Interviewer: What surface does this nanobody cover?

Designer: A largely hydrophobic patch of strands and adjoining loops on FlgA, a flagellar P-ring formation protein from Burkholderiaceae. Every structure and binding outcome here is computed, not measured.

Interviewer: The target is: MQGTYYVAARALSPGEVLTAADLVAHDGDLTQLPLAIITDPGQAVGGTSLVRVAAGLPLRQDMLRSASSVTIGQTVRVVAAGKGFTISSEGSVMNNAGPGQQVRVRLAAGQIVTAVVKDSGTVEIPL

The starting binder is: QVKLEESGGGLVQAGGSLRLSCAASGRTSSIRVMGWFRQTPGKERELVAAIVVRVNFPHYADSVKGRFTISRDNAKSTVYLQMNSLKPEDTAVYYCAAYQKRDDRNYWGPGTQVTVSS

The two are predicted to dock like this:
């Protein structure tokens, strides 16, 4: 499976915030790359490196905390939307997750729901 | 393809309670949201309460929070609206609505009148 992935343009230390200049696009066979490889620069830019990353190393999502991520204990807006229905409430995040990833959220009534991260403040229950 | 029928409306004194029911029939397996809207003469229809049926996730308009409770019978495509501490401003026609994912459209009931007297 051919596609674009991103490698570190330079060595990255834990705690560093990535910019677009820190990513280099490569084309290659994605099946030969580590799991959770970053294929969209939006998954990385603005994020924080969690580990030391050597220059040239393919970037993985588990190496970074995304700018649009949610973290355990964070209060988020939980939304569900249909035609004419706009439903929202607040909940507490139960696992760290980045955009597009699943997250478990405890609602005010105590129930736990599974949602998808939309951004750093919003998660969505798929209808 | 989905039919909704409300019941439980009527006349009640301020401070009183009513419980509305909405039964769905037809192709109900794809209903994802059910809820209640209300309309007074001269005003737009407004959302009162809704529930995401798969996860029992309720939502309330600010004007009814703490007074109204939406619930669903897990075994049926039926939702209830328990209306407590009713005020004259709650007087309206209450409509049940359902969002069906298969058709990507809303279905509506004919409405039931709730009248709250001073």
């Amino acid at each position: 499976m051919q596609g674009t992935y991103y490698v570190a343009a330079r060595a990255l230390s834990p705690g560093e915030v990535l910019t677009a200049a820190d990513l280099v696009a490569h084309d290659g066979d994605l099946t030969q790359l580590p799991l959770a490889i970053i294929t969209d620069p939006g998954q990385a830019v603005g994020g924080t490196s969690l580990v030391r990353v050597a220059a040239g190393l393919p970037l993985r999502q588990d190496m970074l905390r995304s700018a649009s991520s949610v973290t355990i204990g964070q209060t988020v807006r939980v939304v569900a939307a249909g035609k004419g229905f706009t439903i929202s409430s607040e909940g507490s995040v139960m696992n760290n997750a980045g955009p597009g990833q699943q997250v478990r959220v405890r609602l005010a009534a105590g129930q736990i729901v599974t949602a998808v991260v939309k951004d750093s403040g919003t998660v969505e229950i798929p209808l | 393809q989905v039919k909704l029928e409300e019941s439980g409306g009527g006349l009640v004194q301020a401070g009183g309670s009513l419980r509305l029911s909405c039964a769905a029939s037809g192709r109900t397996s794809s209903i994802r949201v059910m809820g209640w809207f209300r309309q007074t003469p001269g005003k737009e229809r407004e959302l009162v309460a809704a529930i995401v049926v798969r996860v029992n996730f309720p939502h309330y308009a600010d004007s009814v929070k703490g007074r109204f409770t939406i619930s669903r019978d897990n075994a049926k495509s039926t939702v209830y609206l328990q209306m407590n501490s009713l005020k004259p401003e709650d007087t309206a026609v209450y409509y049940c609505a359902a969002y069906q994912k298969r058709d990507d459209r809303n279905y509506w009931g004919p409405g039931t009148q709730v009248t709250v007297s001073s």

Designer: Numbering runs sequentially along each chain, without an antibody scheme. Each round mutates the template, the best binder so far.

Interviewer: Does R32W, F57V and D104E together mean tighter or looser binding?

Designer: Looser, the prediction says, with no reliable pose. In the template, R32 touches target L127, D104 pairs with target K83, and F57 spreads across the strands. Valine may leave that surface underfilled, but the mutations aren't separated.

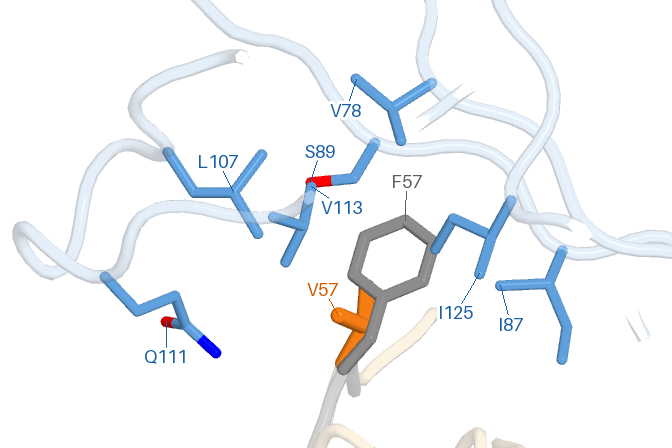
F57V near target V78, I87 and L107, with the old side chain gray, the new orange and target residues blue. In every panel, a dashed line is a polar contact in that particular model; a bond that most other predictions lack is treated as absent in the text.

Interviewer: Judge H59M with N106G: does binding drop?

Designer: Yes, predicted binding drops, and the pose is uncertain. Binder H59 and N106 hydrogen-bond to the backbone of target S88 and K83, respectively. Neither replacement has a comparable polar group.

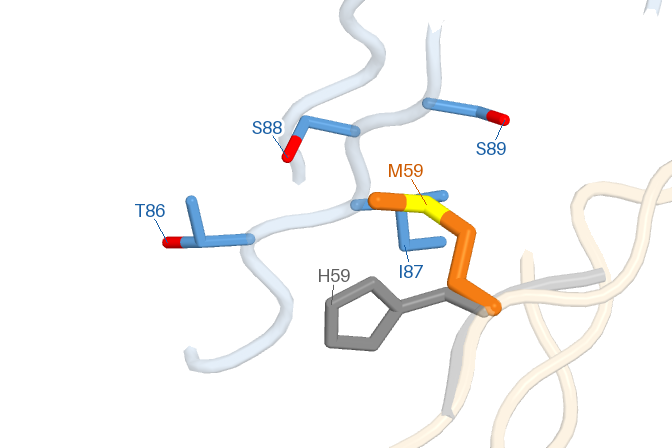
H59M, overlaid on the earlier pose, near target I87 and S88.

Interviewer: Does G35A with V55F improve affinity?

Designer: No, computed affinity is steady, so the template stays. Binder F55 meets target V113 and I125, as valine does, and adds a backbone hydrogen bond to target Q111. Alanine loses glycine's faint touch on target F85.

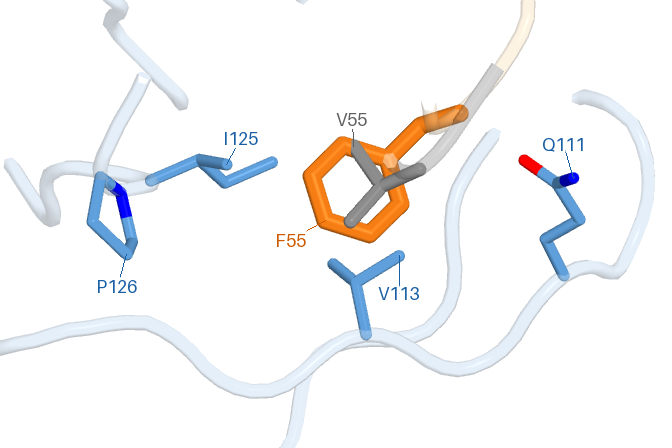
V55F near target Q111, V113 and I125.

Interviewer: Do R32I, N56T and K101D make it bind better?

Designer: No, it is predicted to bind far worse, without a dependable pose. Binder R32 and K101 lie against target L127, K101 also bonding to its backbone, while N56 bonds to target Q111. Aspartate may be poorly suited to that chain end, being short and negative.

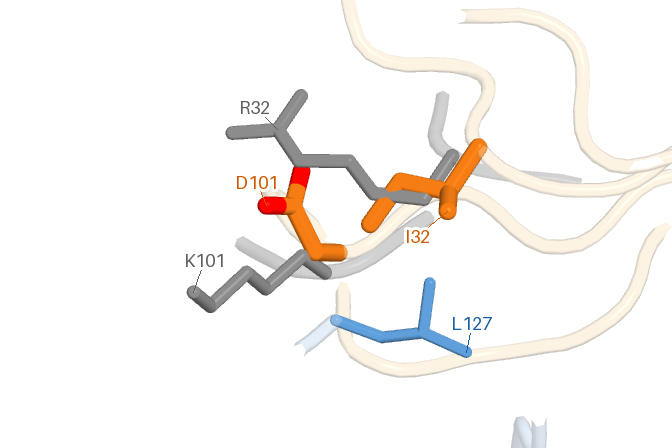
R32I and K101D beside target L127.

Interviewer: Tighter or looser with V55L, H59Y and Y99L?

Designer: Looser, as modelled. Binder L55 keeps valine's contacts and bonds to target Q111, but Y59 lacks histidine's bond to target S88, and L99 trades target K83 for G82. Either loss could matter.

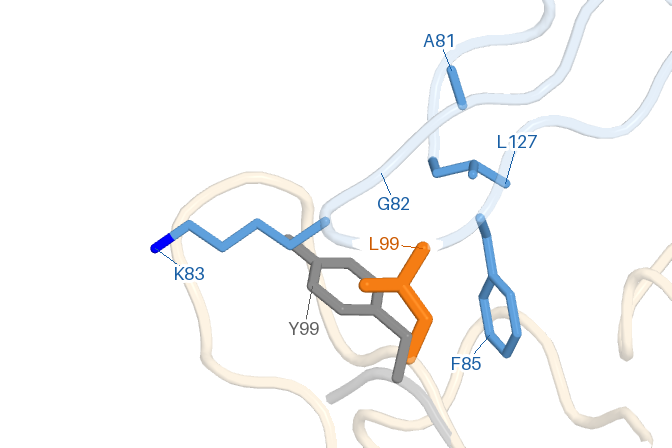
Y99L near target G82, K83 and F85.

Interviewer: Does binding drop with A50L and K101F?

Designer: Yes, predicted binding drops steeply, and no clear pose emerges. Binder A50 sits against target F85 and I87, where leucine may not fit. Phenylalanine also cannot supply lysine's hydrogen bond to target L127.

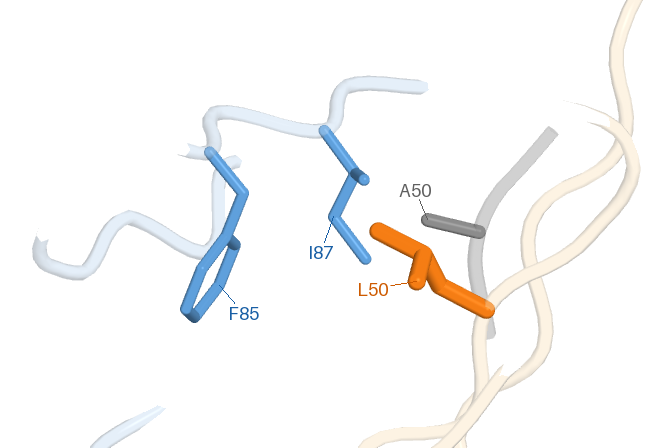
A50L beside target F85 and I87.

Interviewer: Does V33I with P58T improve affinity?

Designer: Yes, computed affinity improves, and both enter the template. In CDR1, I33 retains valine's contacts with target F85, I87 and L127, perhaps filling the space better. T58 grazes target I87 and S89, where proline has no steady contact. Binder A97 and Y99 gain contacts, while V52 loses target L127.

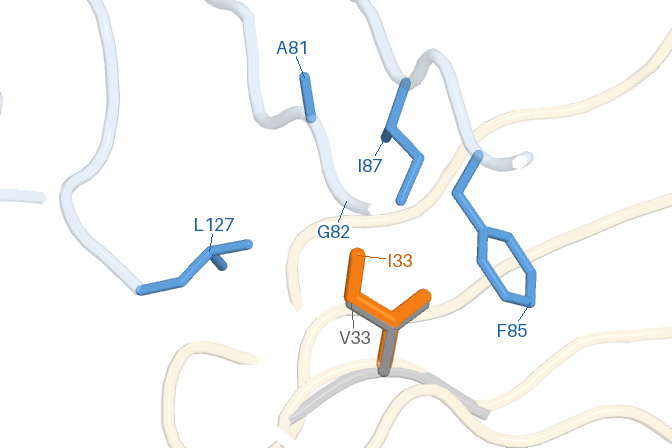
V33I among target F85, I87 and L127.

Interviewer: Does A50Q make it bind better?

Designer: No, far worse in the prediction, with no trustworthy pose. This lone mutation suggests that alanine's space against target F85 and I87 cannot accommodate a long polar side chain.

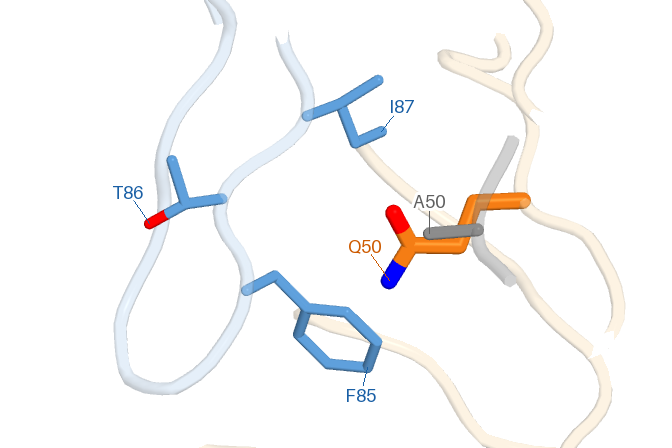
A50Q near target F85, T86 and I87.

Interviewer: Tighter or looser with F57T, D104W and N106D?

Designer: Much looser, by prediction, and the pose is unresolved. Threonine probably cannot match phenylalanine's reach across target V78, I87 and L107. The other mutations replace two partners of target K83, removing the acid behind a salt bridge.

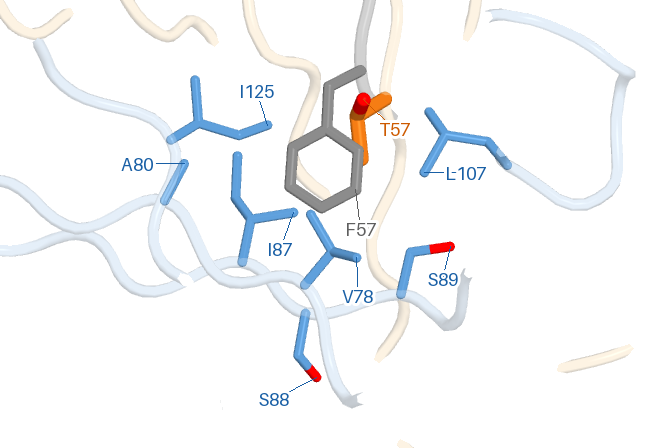
F57T near target V78, I87 and L107.

Interviewer: Judge A50T with D104Q: does binding drop?

Designer: Yes, modelled binding drops sharply, leaving no credible pose. Branched threonine may crowd target F85 and I87, and neutral glutamine cannot form aspartate's salt bridge with target K83.

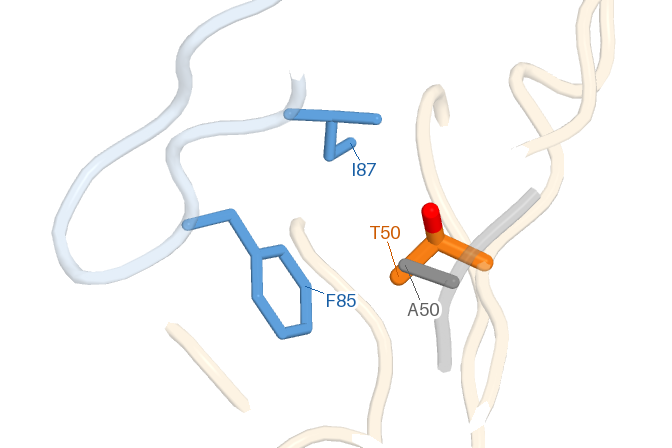
A50T beside target F85 and I87.

Interviewer: Does T58P with A97S improve affinity?

Designer: No, expected affinity is steady, and neither is kept. Serine touches target F85 as alanine does, while proline gives up threonine's light contacts. Binder D104 loses its salt bridge, so that pairing may be dispensable. The reversal also hints that V33I drives the earlier gain.

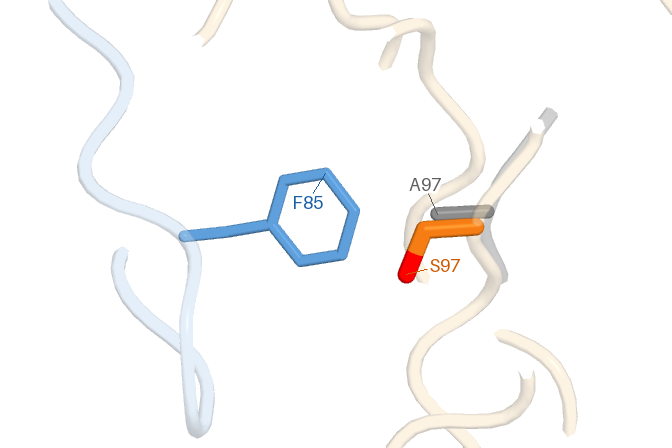
A97S beside target F85.

Interviewer: Do R32I, I33V and G35T make it bind better?

Designer: No, predicted binding is far worse, with no settled pose. The starting binder tolerates V33, so suspicion falls on losing arginine against target L127, or on threonine crowding target F85, which glycine only brushes.

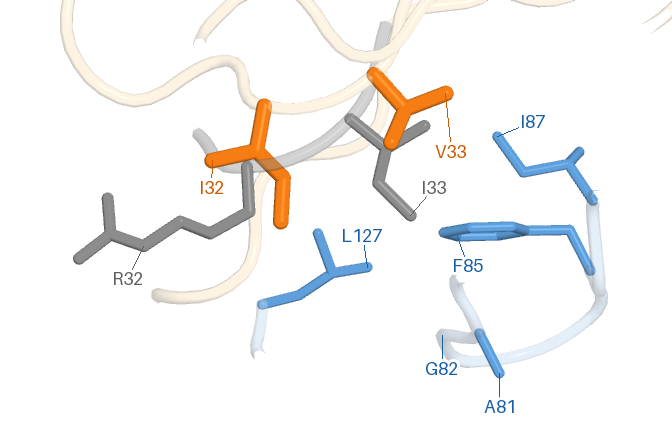
I33V and R32I near target F85, I87 and L127.

Interviewer: Tighter or looser with I33W and D104K?

Designer: Much looser, as computed, and the binder cannot be placed reliably. Tryptophan may overfill isoleucine's space among target F85, I87 and L127, and lysine could repel target K83.

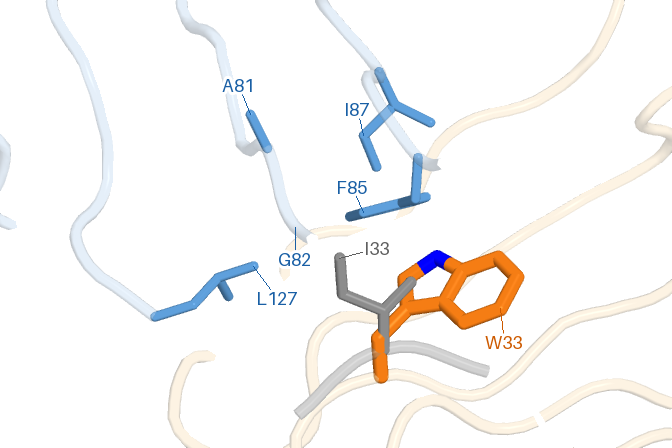
I33W among target F85, I87 and L127.

Interviewer: Judge F57M: does binding drop?

Designer: No, predicted binding climbs, and M57 joins the template. This CDR2 methionine keeps target V78, S89, L107 and I125 but relinquishes V79, A80, I87 and S88. Binder V55 gains a backbone bond to target Q111. A flexible hydrophobic chain may let the loop settle better despite covering less.

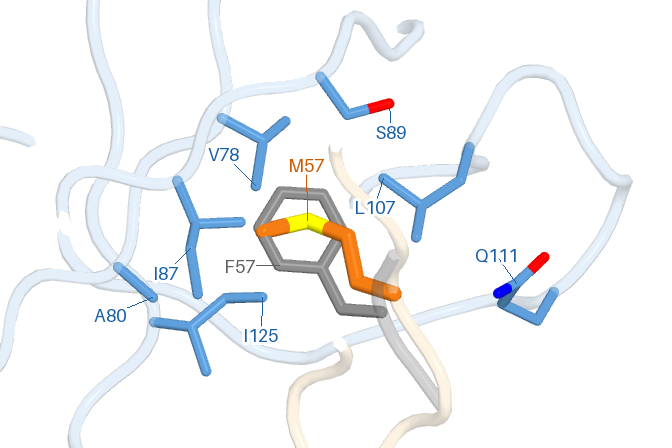
F57M near target V78, S89, L107 and I125.

Interviewer: Do R32K, D103P and R105E improve affinity?

Designer: Yes, modelled affinity improves, and all are carried forward. K32 keeps arginine's contact with target L127, E105 newly grazes target K83, and position 103 still has no steady contact. Binder R54 gains a bond to the backbone of target P126, though some packing on target F85 disappears. Charge attraction or a stiffer CDR3 might help, but neither is isolated.

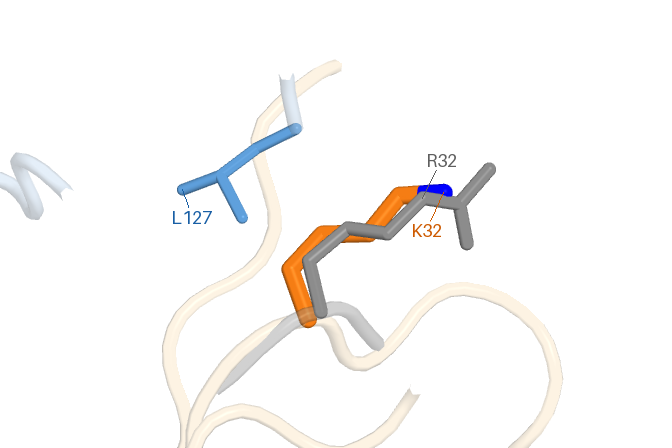
R32K beside target L127.

Interviewer: Does R54E with N106T make it bind better?

Designer: No, predicted binding stays about the same, and the template stands. Threonine preserves asparagine's bond to the backbone of target K83. Glutamate loses the bond to target P126, perhaps offset by renewed packing on target F85.

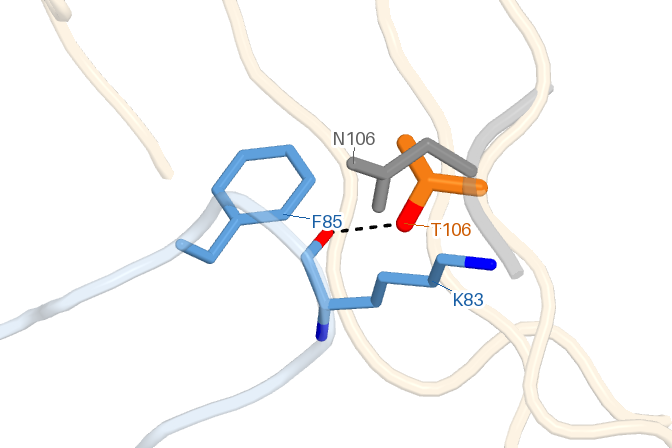
N106T near target K83 and F85.

Interviewer: Tighter or looser with R54F and V55W?

Designer: Looser, in the prediction. Tryptophan keeps valine's contacts and adds target I112, T114 and I125, while phenylalanine loses the bond to target P126. That bond also disappears in the previous round without a net cost, so the contacts don't explain this well.

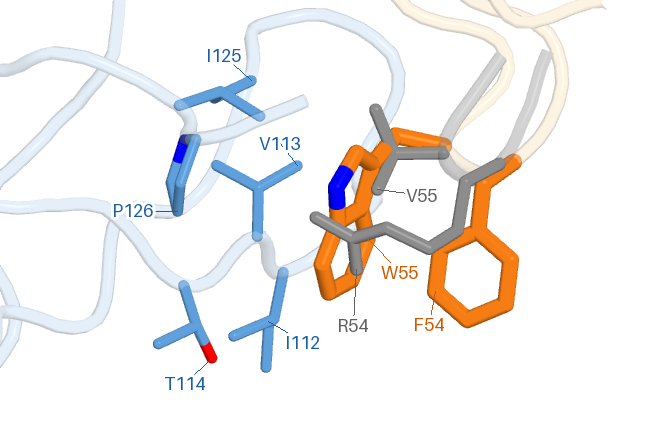
V55W and R54F near target V113, I125 and P126.

Interviewer: Judge H59R: does binding drop?

Designer: Yes, computed binding drops. Arginine still rests on target I87 but bonds to the backbone of target T86 instead of S88, and binder R54 loses its bond. Histidine's shorter reach seems to suit this strand.

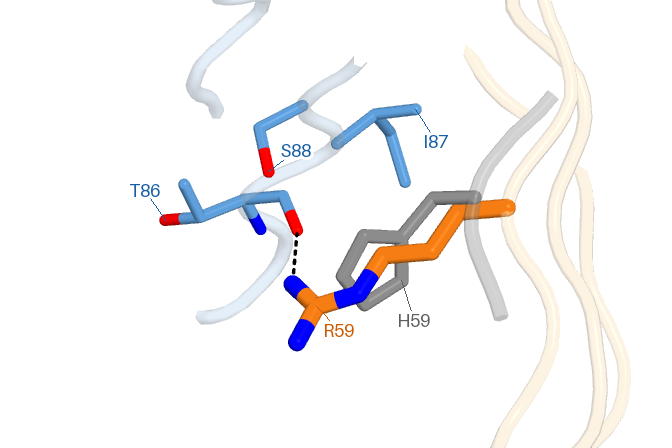
H59R near target T86, I87 and S88.

Interviewer: Which design comes out best?

Designer: The template carrying R32K, V33I, F57M, P58T, D103P and R105E, predicted to bind far better than the start, with a confident interface: QVKLEESGGGLVQAGGSLRLSCAASGRTSSIKIMGWFRQTPGKERELVAAIVVRVNMTHYADSVKGRFTISRDNAKSTVYLQMNSLKPEDTAVYYCAAYQKRPDENYWGPGTQVTVSS

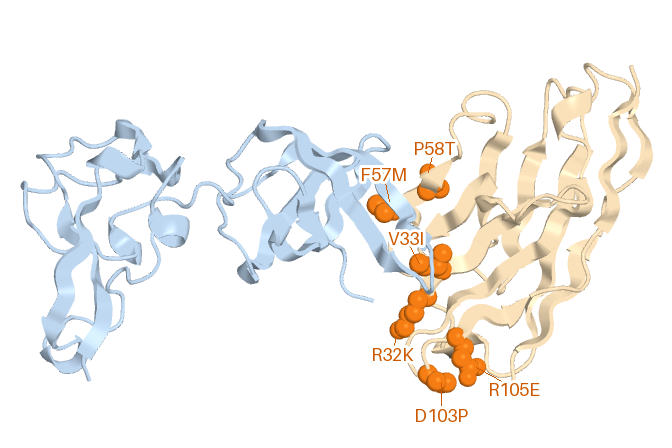
The final complex, target pale blue and binder pale orange, with side chains that differ from the start as orange spheres.

Interviewer: What does this target want from a binder?

Designer: The predictions favor well-fitted hydrophobic side chains: isoleucine at binder position 33 against target F85, I87 and L127, framework F37 against target F85, and methionine at 57 over target V78 and L107. They favor a small alanine at 50.

Around that core, they favor histidine at 59 bonding to the backbone of target S88, and asparagine or threonine at 106 bonding to that of K83. The binder's backbone at 55 and 56 holds target Q111, and lysines at 32 and 101 meet target L127.

They argue against enlarging position 50 or replacing H59. Less certainly, since the mutations come in groups, they disfavor short branched residues at 57, tryptophan at 33 and losing K101. Extra contact alone does not ensure better predicted binding.